Antibody Fv variants against a Rhodospirillaceae anti-anti-sigma factor

The starting design is an antibody Fv that sits across a mostly helical face of the anti-anti-sigma factor from a Rhodospirillaceae bacterium. All structures and binding effects here are computed estimates that would need confirming by experiment.

Target sequence: MEYNTSKIADGLEVDLIGRLTFDEHTVCRQLIRELTEDDSNNKIINLSNLEFIDSAGLGLLLRIQDACSKAGQTLSLRVLSDGQVQKMLQVARFDQLVPYV

Starting design: VH: EVQLVQSGAEVKKPGASVKVSCKASGYTFTDYEIYWVRQAPGQGLEWIGEIYPDDGETNFNEKFKSRATLTVDTSTSTAYLELSSLRSEDTAVYYCARDYDGAYWGQGTLVTVSS VL: DIQMTQSPSSLSASVGDRVTITCKASQNILGILAWFQQKPGKAPKGLIRSASTLLSGVPSRFSGSGSGTDFTLTISSLQPEDFATYYCQQNLGAPLTFGQGTKVEIK

Binder residues are marked HC (heavy chain) or LC (light chain) and numbered sequentially along each chain. The heavy chain meets a basic patch: HC Asp54 and Asp55 pair with target Arg29, HC Glu33 pairs with target Arg63, and HC Asn59 hydrogen-bonds to target Lys70. HC Tyr100 lies against target Phe22, His25, Leu60 and Arg63. LC Leu30 and Leu92 cover a hydrophobic patch formed by target Leu58, Leu62, Ala92 and Phe94. Each variant is compared with the parent, meaning the best design so far.

The LC Asn28Val + LC Asn91Asp variant is predicted to be a much weaker binder than the parent. In the parent, LC Asn28 hydrogen-bonds to the backbone of target Ala92, and LC Asn91 to target Arg63. Valine has no polar group to offer, although aspartate might seem a good partner for arginine. The variant cannot be placed reliably on the target, so the cause stays open.

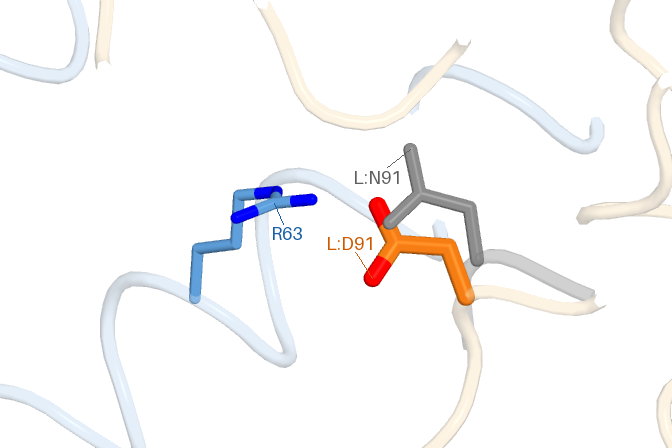
LC Asn91Asp near target Arg63, laid onto the parent's pose, with the old side chain gray, the new one orange and the target blue. These views use one predicted model apiece and draw its polar contacts as dashes; the text goes by what most predictions agree on, which may be fewer bonds.

Scoring LC Gly31Arg + LC Arg49Gly suggests far poorer binding. LC Gly31 only grazes target Ser55, while the framework residue LC Arg49 rests against target Phe22. No dependable complex emerges after the swaps. Plausibly one adds bulk where there is little room and the other uncovers the phenylalanine ring.

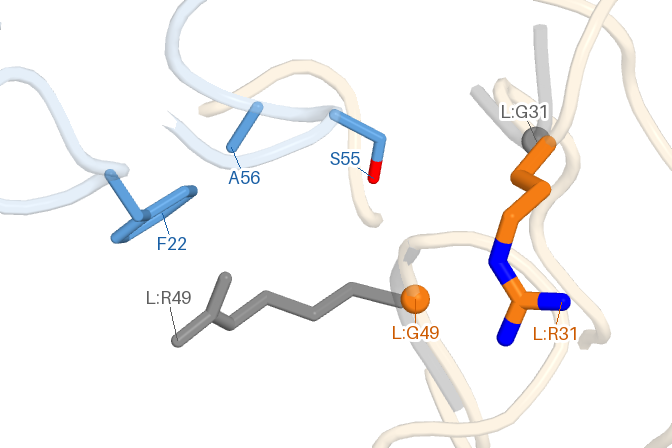
LC Arg49Gly and LC Gly31Arg on the parent's pose, with target Phe22, Ser55 and Ala56.

Against the parent, HC Glu33Ser + HC Asp54Glu ranks far lower for predicted binding. Serine is short and neutral, so it probably cannot replace the links from HC Glu33 to target His25 and Arg63. Glutamate at HC 54 keeps the charge that pairs with target Arg29 but carries it one carbon further out. The new contacts are unknown because the pose is uncertain.

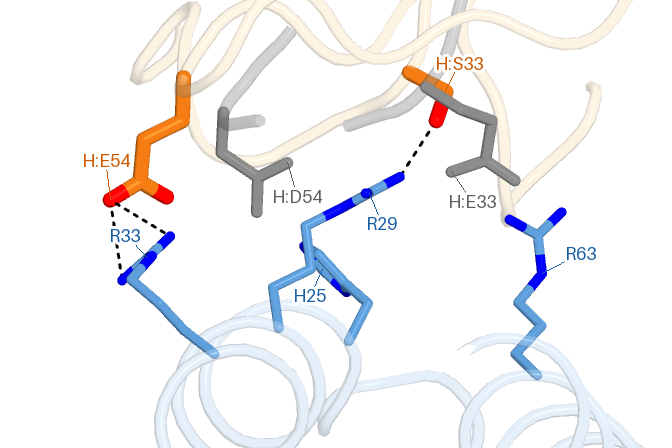
HC Asp54Glu and HC Glu33Ser with target His25, Arg29, Arg33 and Arg63.

In this model, HC Asp31Glu + LC Asn91Ile appears to leave the Fv much worse at binding. HC Asp31 bonds to target His25 through backbone, which a longer side chain could in principle preserve. Isoleucine cannot reproduce the hydrogen bond from LC Asn91 to target Arg63, making it the likelier culprit, though there is no trustworthy pose to confirm this.

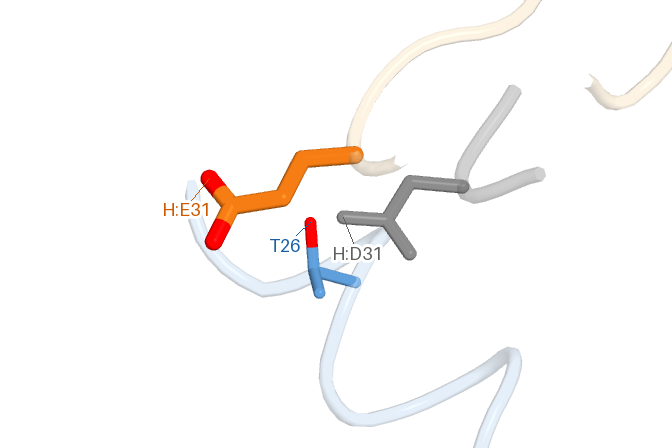
HC Asp31Glu beside target Thr26.

Under HC Tyr52Leu + HC Asn59Tyr, predicted affinity moves sharply downward. HC Tyr52 lies along target Arg29 and hydrogen-bonds to target Arg63, while HC Asn59 bonds to target Lys70. The variant's placement is unresolved, but leucine lacks both ring and hydroxyl, and tyrosine may be too large for the asparagine's spot.

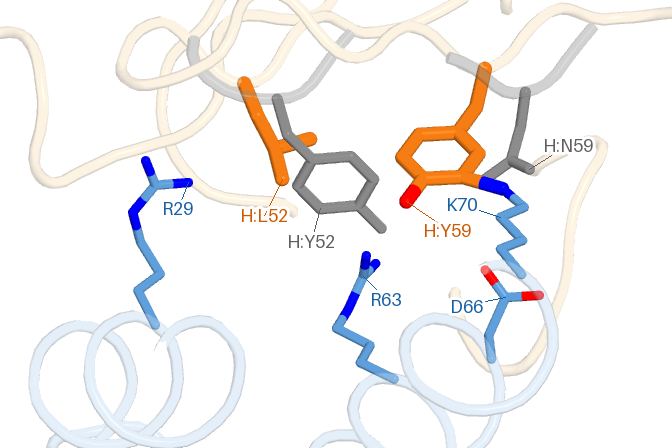
HC Tyr52Leu and HC Asn59Tyr with target Arg29, Arg63, Asp66 and Lys70.

The LC Leu30Asn + LC Leu92Val variant is modelled as a far weaker binder, with no well-defined position on the target. In the parent, LC Leu30 nestles against target Leu58, Ala92 and Phe94, and LC Leu92 against target Leu62. A polar amide and a shorter branched side chain probably cover this greasy surface poorly.

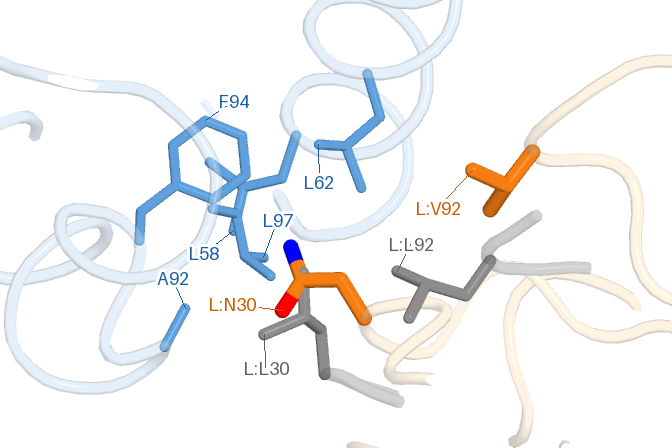
LC Leu30Asn and LC Leu92Val with target Leu58, Leu62, Ala92, Phe94 and Leu97.

The calculation for HC Asp54Ser + LC Gly31Asn suggests much poorer binding. Serine removes the charge behind the HC Asp54 salt bridge to target Arg29, and asparagine adds a side chain where glycine skims target Ser55. Either could be responsible, and the modelled complex is too uncertain to separate them.

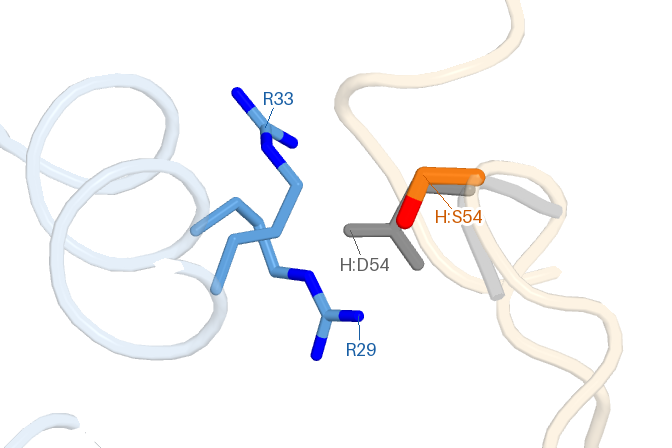
HC Asp54Ser on the parent's pose, with target Arg29 and Arg33.

Benchmarked against the parent, LC Ser50Val + LC Leu92Phe ranks much lower for computed binding. LC Ser50 has only glancing contact with target Ser55 and Ala56, and LC Leu92 sits on target Leu62. Both swaps add hydrophobic bulk, yet no convincing pose results, which hints that fit matters more here than extra nonpolar surface.

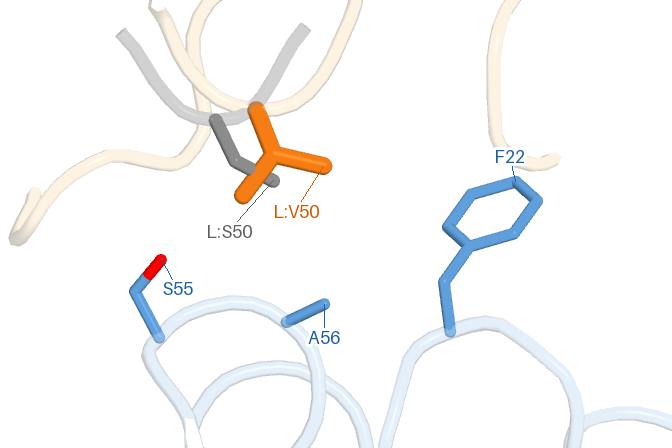
LC Ser50Val with target Phe22, Ser55 and Ala56.

HC Tyr32His + HC Asp54Glu appears, in the model, to leave the Fv far worse at binding. Histidine offers a smaller ring where HC Tyr32 leans on target His25, and glutamate lengthens the acid facing target Arg29. The variant has no reliable pose. HC Asp54Glu has now featured in two large losses, suggesting that length matters as well as charge, though neither variant isolates it.

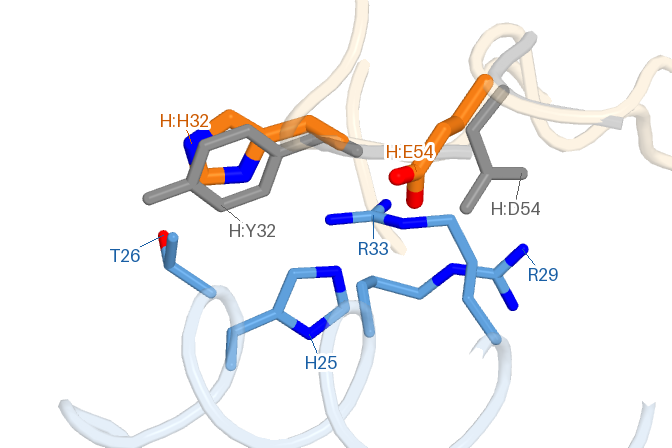
HC Asp54Glu and HC Tyr32His on the parent's pose, with target His25, Thr26, Arg29 and Arg33.

Under HC Tyr32Trp + HC Tyr100Ala, predicted affinity moves upward, and this variant becomes the parent. HC Trp32 keeps the contact with target His25 and also reaches target Phe22. HC Ala100 makes no lasting contact, giving up the tyrosine's packing against target Phe22, His25, Leu60 and Arg63. Elsewhere, LC Leu30 gains a backbone hydrogen bond to target Ser55, and LC Asn28 loses its bond to target Ala92. The broad indole may take over part of the missing ring's role while the Fv resettles, but the gain belongs to the pair.

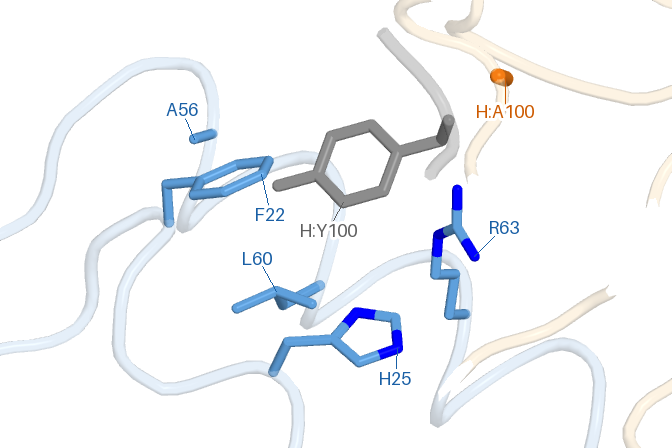
HC Tyr100Ala with target Phe22, His25, Ala56, Leu60 and Arg63.

The HC Asp55Tyr + LC Ile32Ser variant is expected to bind much more weakly than the new parent. HC Asp55 forms a salt bridge with target Arg29, and LC Ile32 presses against target Ser55. A bulky ring may fit badly at HC 55, and serine may leave a gap at LC 32, but no credible pose is available to check either idea.

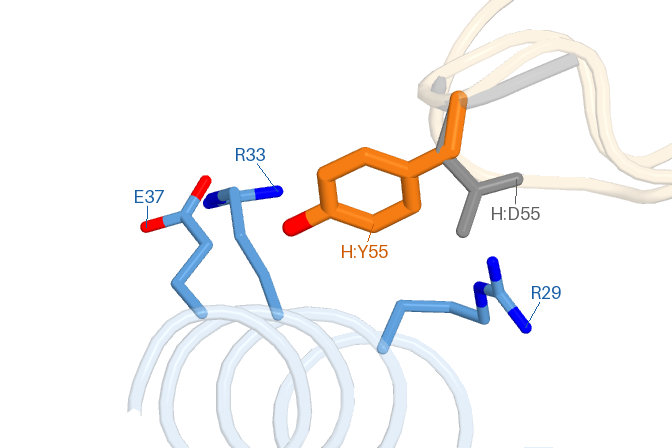
HC Asp55Tyr on the parent's pose, with target Arg29, Arg33 and Glu37.

Scoring HC Asp55Asn + HC Glu57Asp suggests far better binding, and both swaps are carried forward. HC Asn55 gives up the salt bridge and only brushes target Arg29 and Ile32. HC Asp57 settles against target Lys70, which the glutamate hardly touched, and HC Asn59 gains a hydrogen bond to target Asp66. A closer fit along this loop may outweigh the lost bridge, especially as HC Asp54 still pairs with target Arg29.

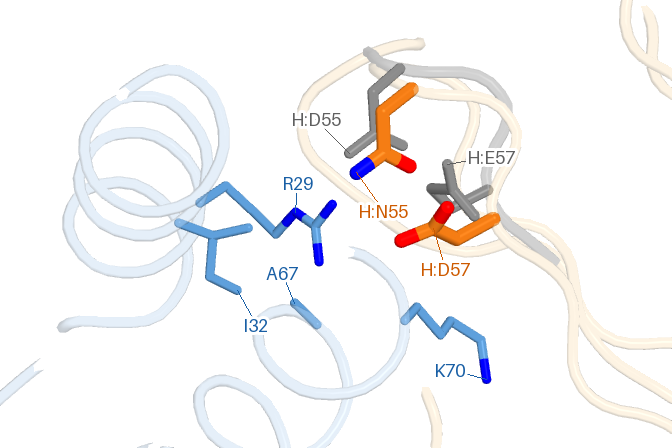
HC Asp55Asn and HC Glu57Asp with target Arg29, Ile32, Ala67 and Lys70.

Compared with this parent, HC Asp54Ser + LC Leu30Gly ranks far lower for predicted binding, and its placement is doubtful. Serine removes the remaining salt-bridge partner of target Arg29. Glycine strips away the side chain covering target Leu58, Ala92 and Phe94, and its flexibility could also loosen the backbone bond to target Ser55. Two anchors are probably lost together.

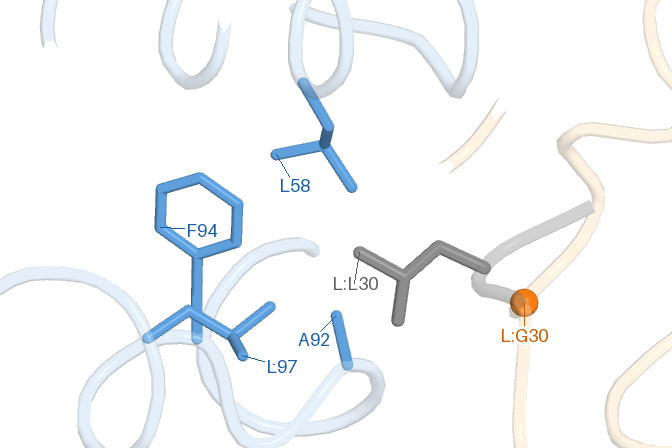
LC Leu30Gly on the parent's pose, with target Leu58, Ala92, Phe94 and Leu97.

In this model, LC Asn28Tyr + LC Leu92Tyr leaves the Fv much worse at binding, without a settled pose. LC Asn28 has no persistent contact in the parent, whereas LC Leu92 still meets target Leu62. Valine, phenylalanine and tyrosine at LC 92 have each accompanied a large loss, which points to a preference for leucine's shape, although each came with a second swap.

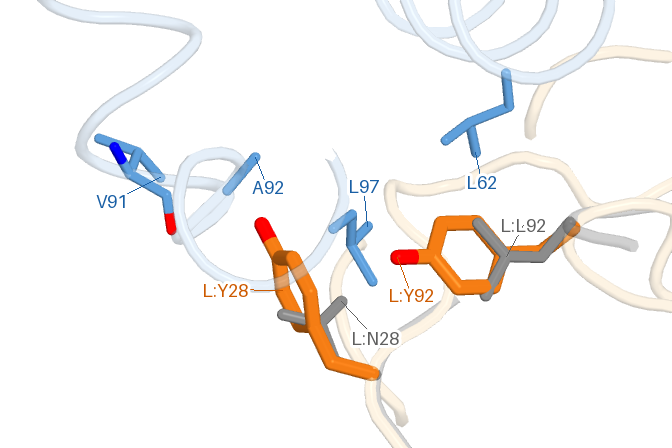
LC Leu92Tyr and LC Asn28Tyr on the parent's pose, with target Leu62, Val91, Ala92 and Leu97.

Under LC Ile32Val + LC Arg49His, computed affinity falls steeply. The shorter LC Val32 keeps only a trace of the isoleucine's contact with target Ser55, while LC His49, like the arginine, rests on target Phe22. HC Asp101 comes onto that ring as HC Trp32 leaves it, and the hydrogen bonds from HC Asp31 to target His25 and from HC Asn59 to target Asp66 disappear. Modest light-chain changes thus seem to unsettle the heavy chain too.

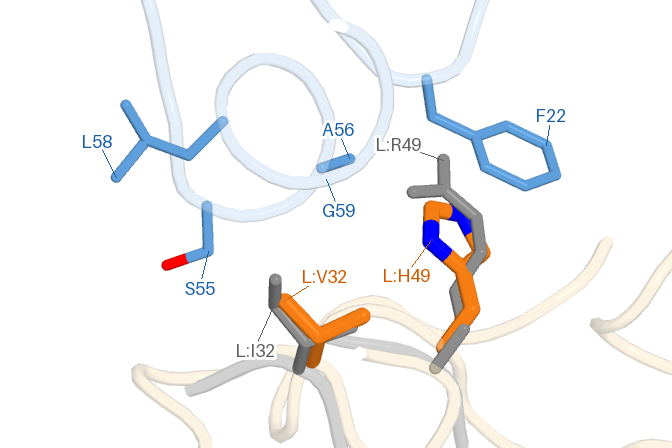
LC Ile32Val and LC Arg49His with target Phe22, Ser55, Ala56, Leu58 and Gly59.

The HC Tyr52Glu + HC Thr58Asp variant is predicted to be a far weaker binder than the parent. HC Glu52 trades the ring's packing against target Arg29 for a salt bridge. HC Asp58 keeps the threonine's backbone hydrogen bond to target Lys70, but HC Asn59 loses its bond to target Asp66. The new bridge may not repay the lost packing, and two more acids could repel those already in the loop.

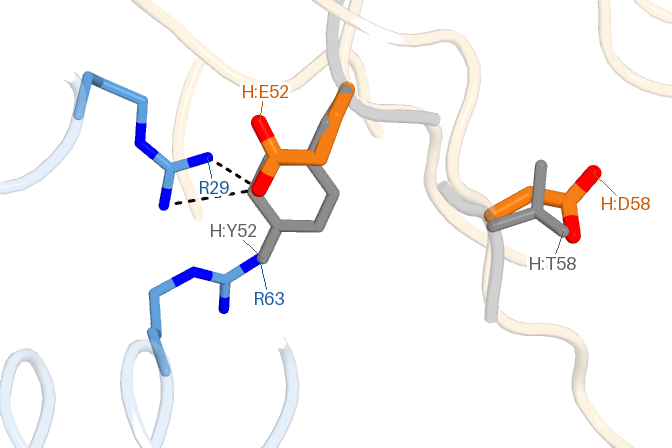
HC Tyr52Glu and HC Thr58Asp with target Arg29 and Arg63.

The best design overall carries HC Tyr32Trp + HC Asp55Asn + HC Glu57Asp + HC Tyr100Ala, with the light chain unchanged. It is predicted to bind far better than the start, and its interface is modelled with confidence.

Final design: VH: EVQLVQSGAEVKKPGASVKVSCKASGYTFTDWEIYWVRQAPGQGLEWIGEIYPDNGDTNFNEKFKSRATLTVDTSTSTAYLELSSLRSEDTAVYYCARDADGAYWGQGTLVTVSS VL: DIQMTQSPSSLSASVGDRVTITCKASQNILGILAWFQQKPGKAPKGLIRSASTLLSGVPSRFSGSGSGTDFTLTISSLQPEDFATYYCQQNLGAPLTFGQGTKVEIK

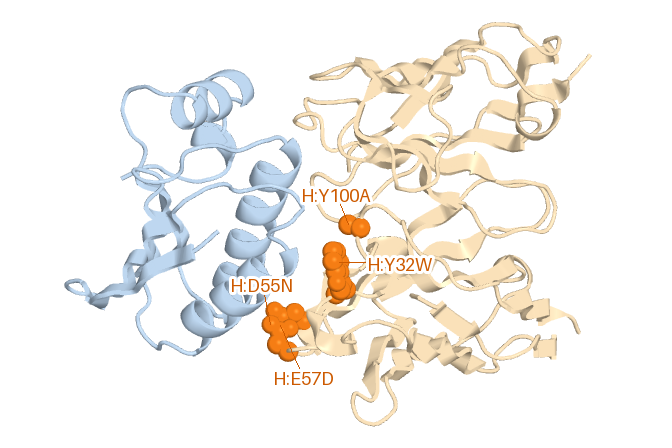
The whole final complex, with the target pale blue, the binder pale orange and the side chains that differ from the start as orange spheres.

For this target, the predictions favor aromatic packing and short polar side chains on the heavy-chain side. Tryptophan at HC 32 spans target Phe22 and His25, beside the backbone bond from HC 31, and alanine suffices at HC 100 in its company. Target Arg29 is best served by a tyrosine ring at HC 52 and an aspartate at HC 54, while HC 55 can be a small neutral amide. HC Asp57, Thr58 and Asn59 gather around target Lys70, with the asparagine also bonding to target Asp66.

On the light-chain side, they favor leucines at LC 30 and 92 over the hydrophobic patch, isoleucine at LC 32 against target Ser55, arginine at LC 49 against target Phe22, and asparagine at LC 91 for target Arg63. Because all swaps came in pairs, these single-position preferences are inferences. The predictions argue against shrinking the light chain's aliphatic contacts or making them polar, putting an aromatic ring at LC 92, enlarging LC Gly31, lengthening or neutralizing HC Asp54, and adding acids simply because the target surface is basic.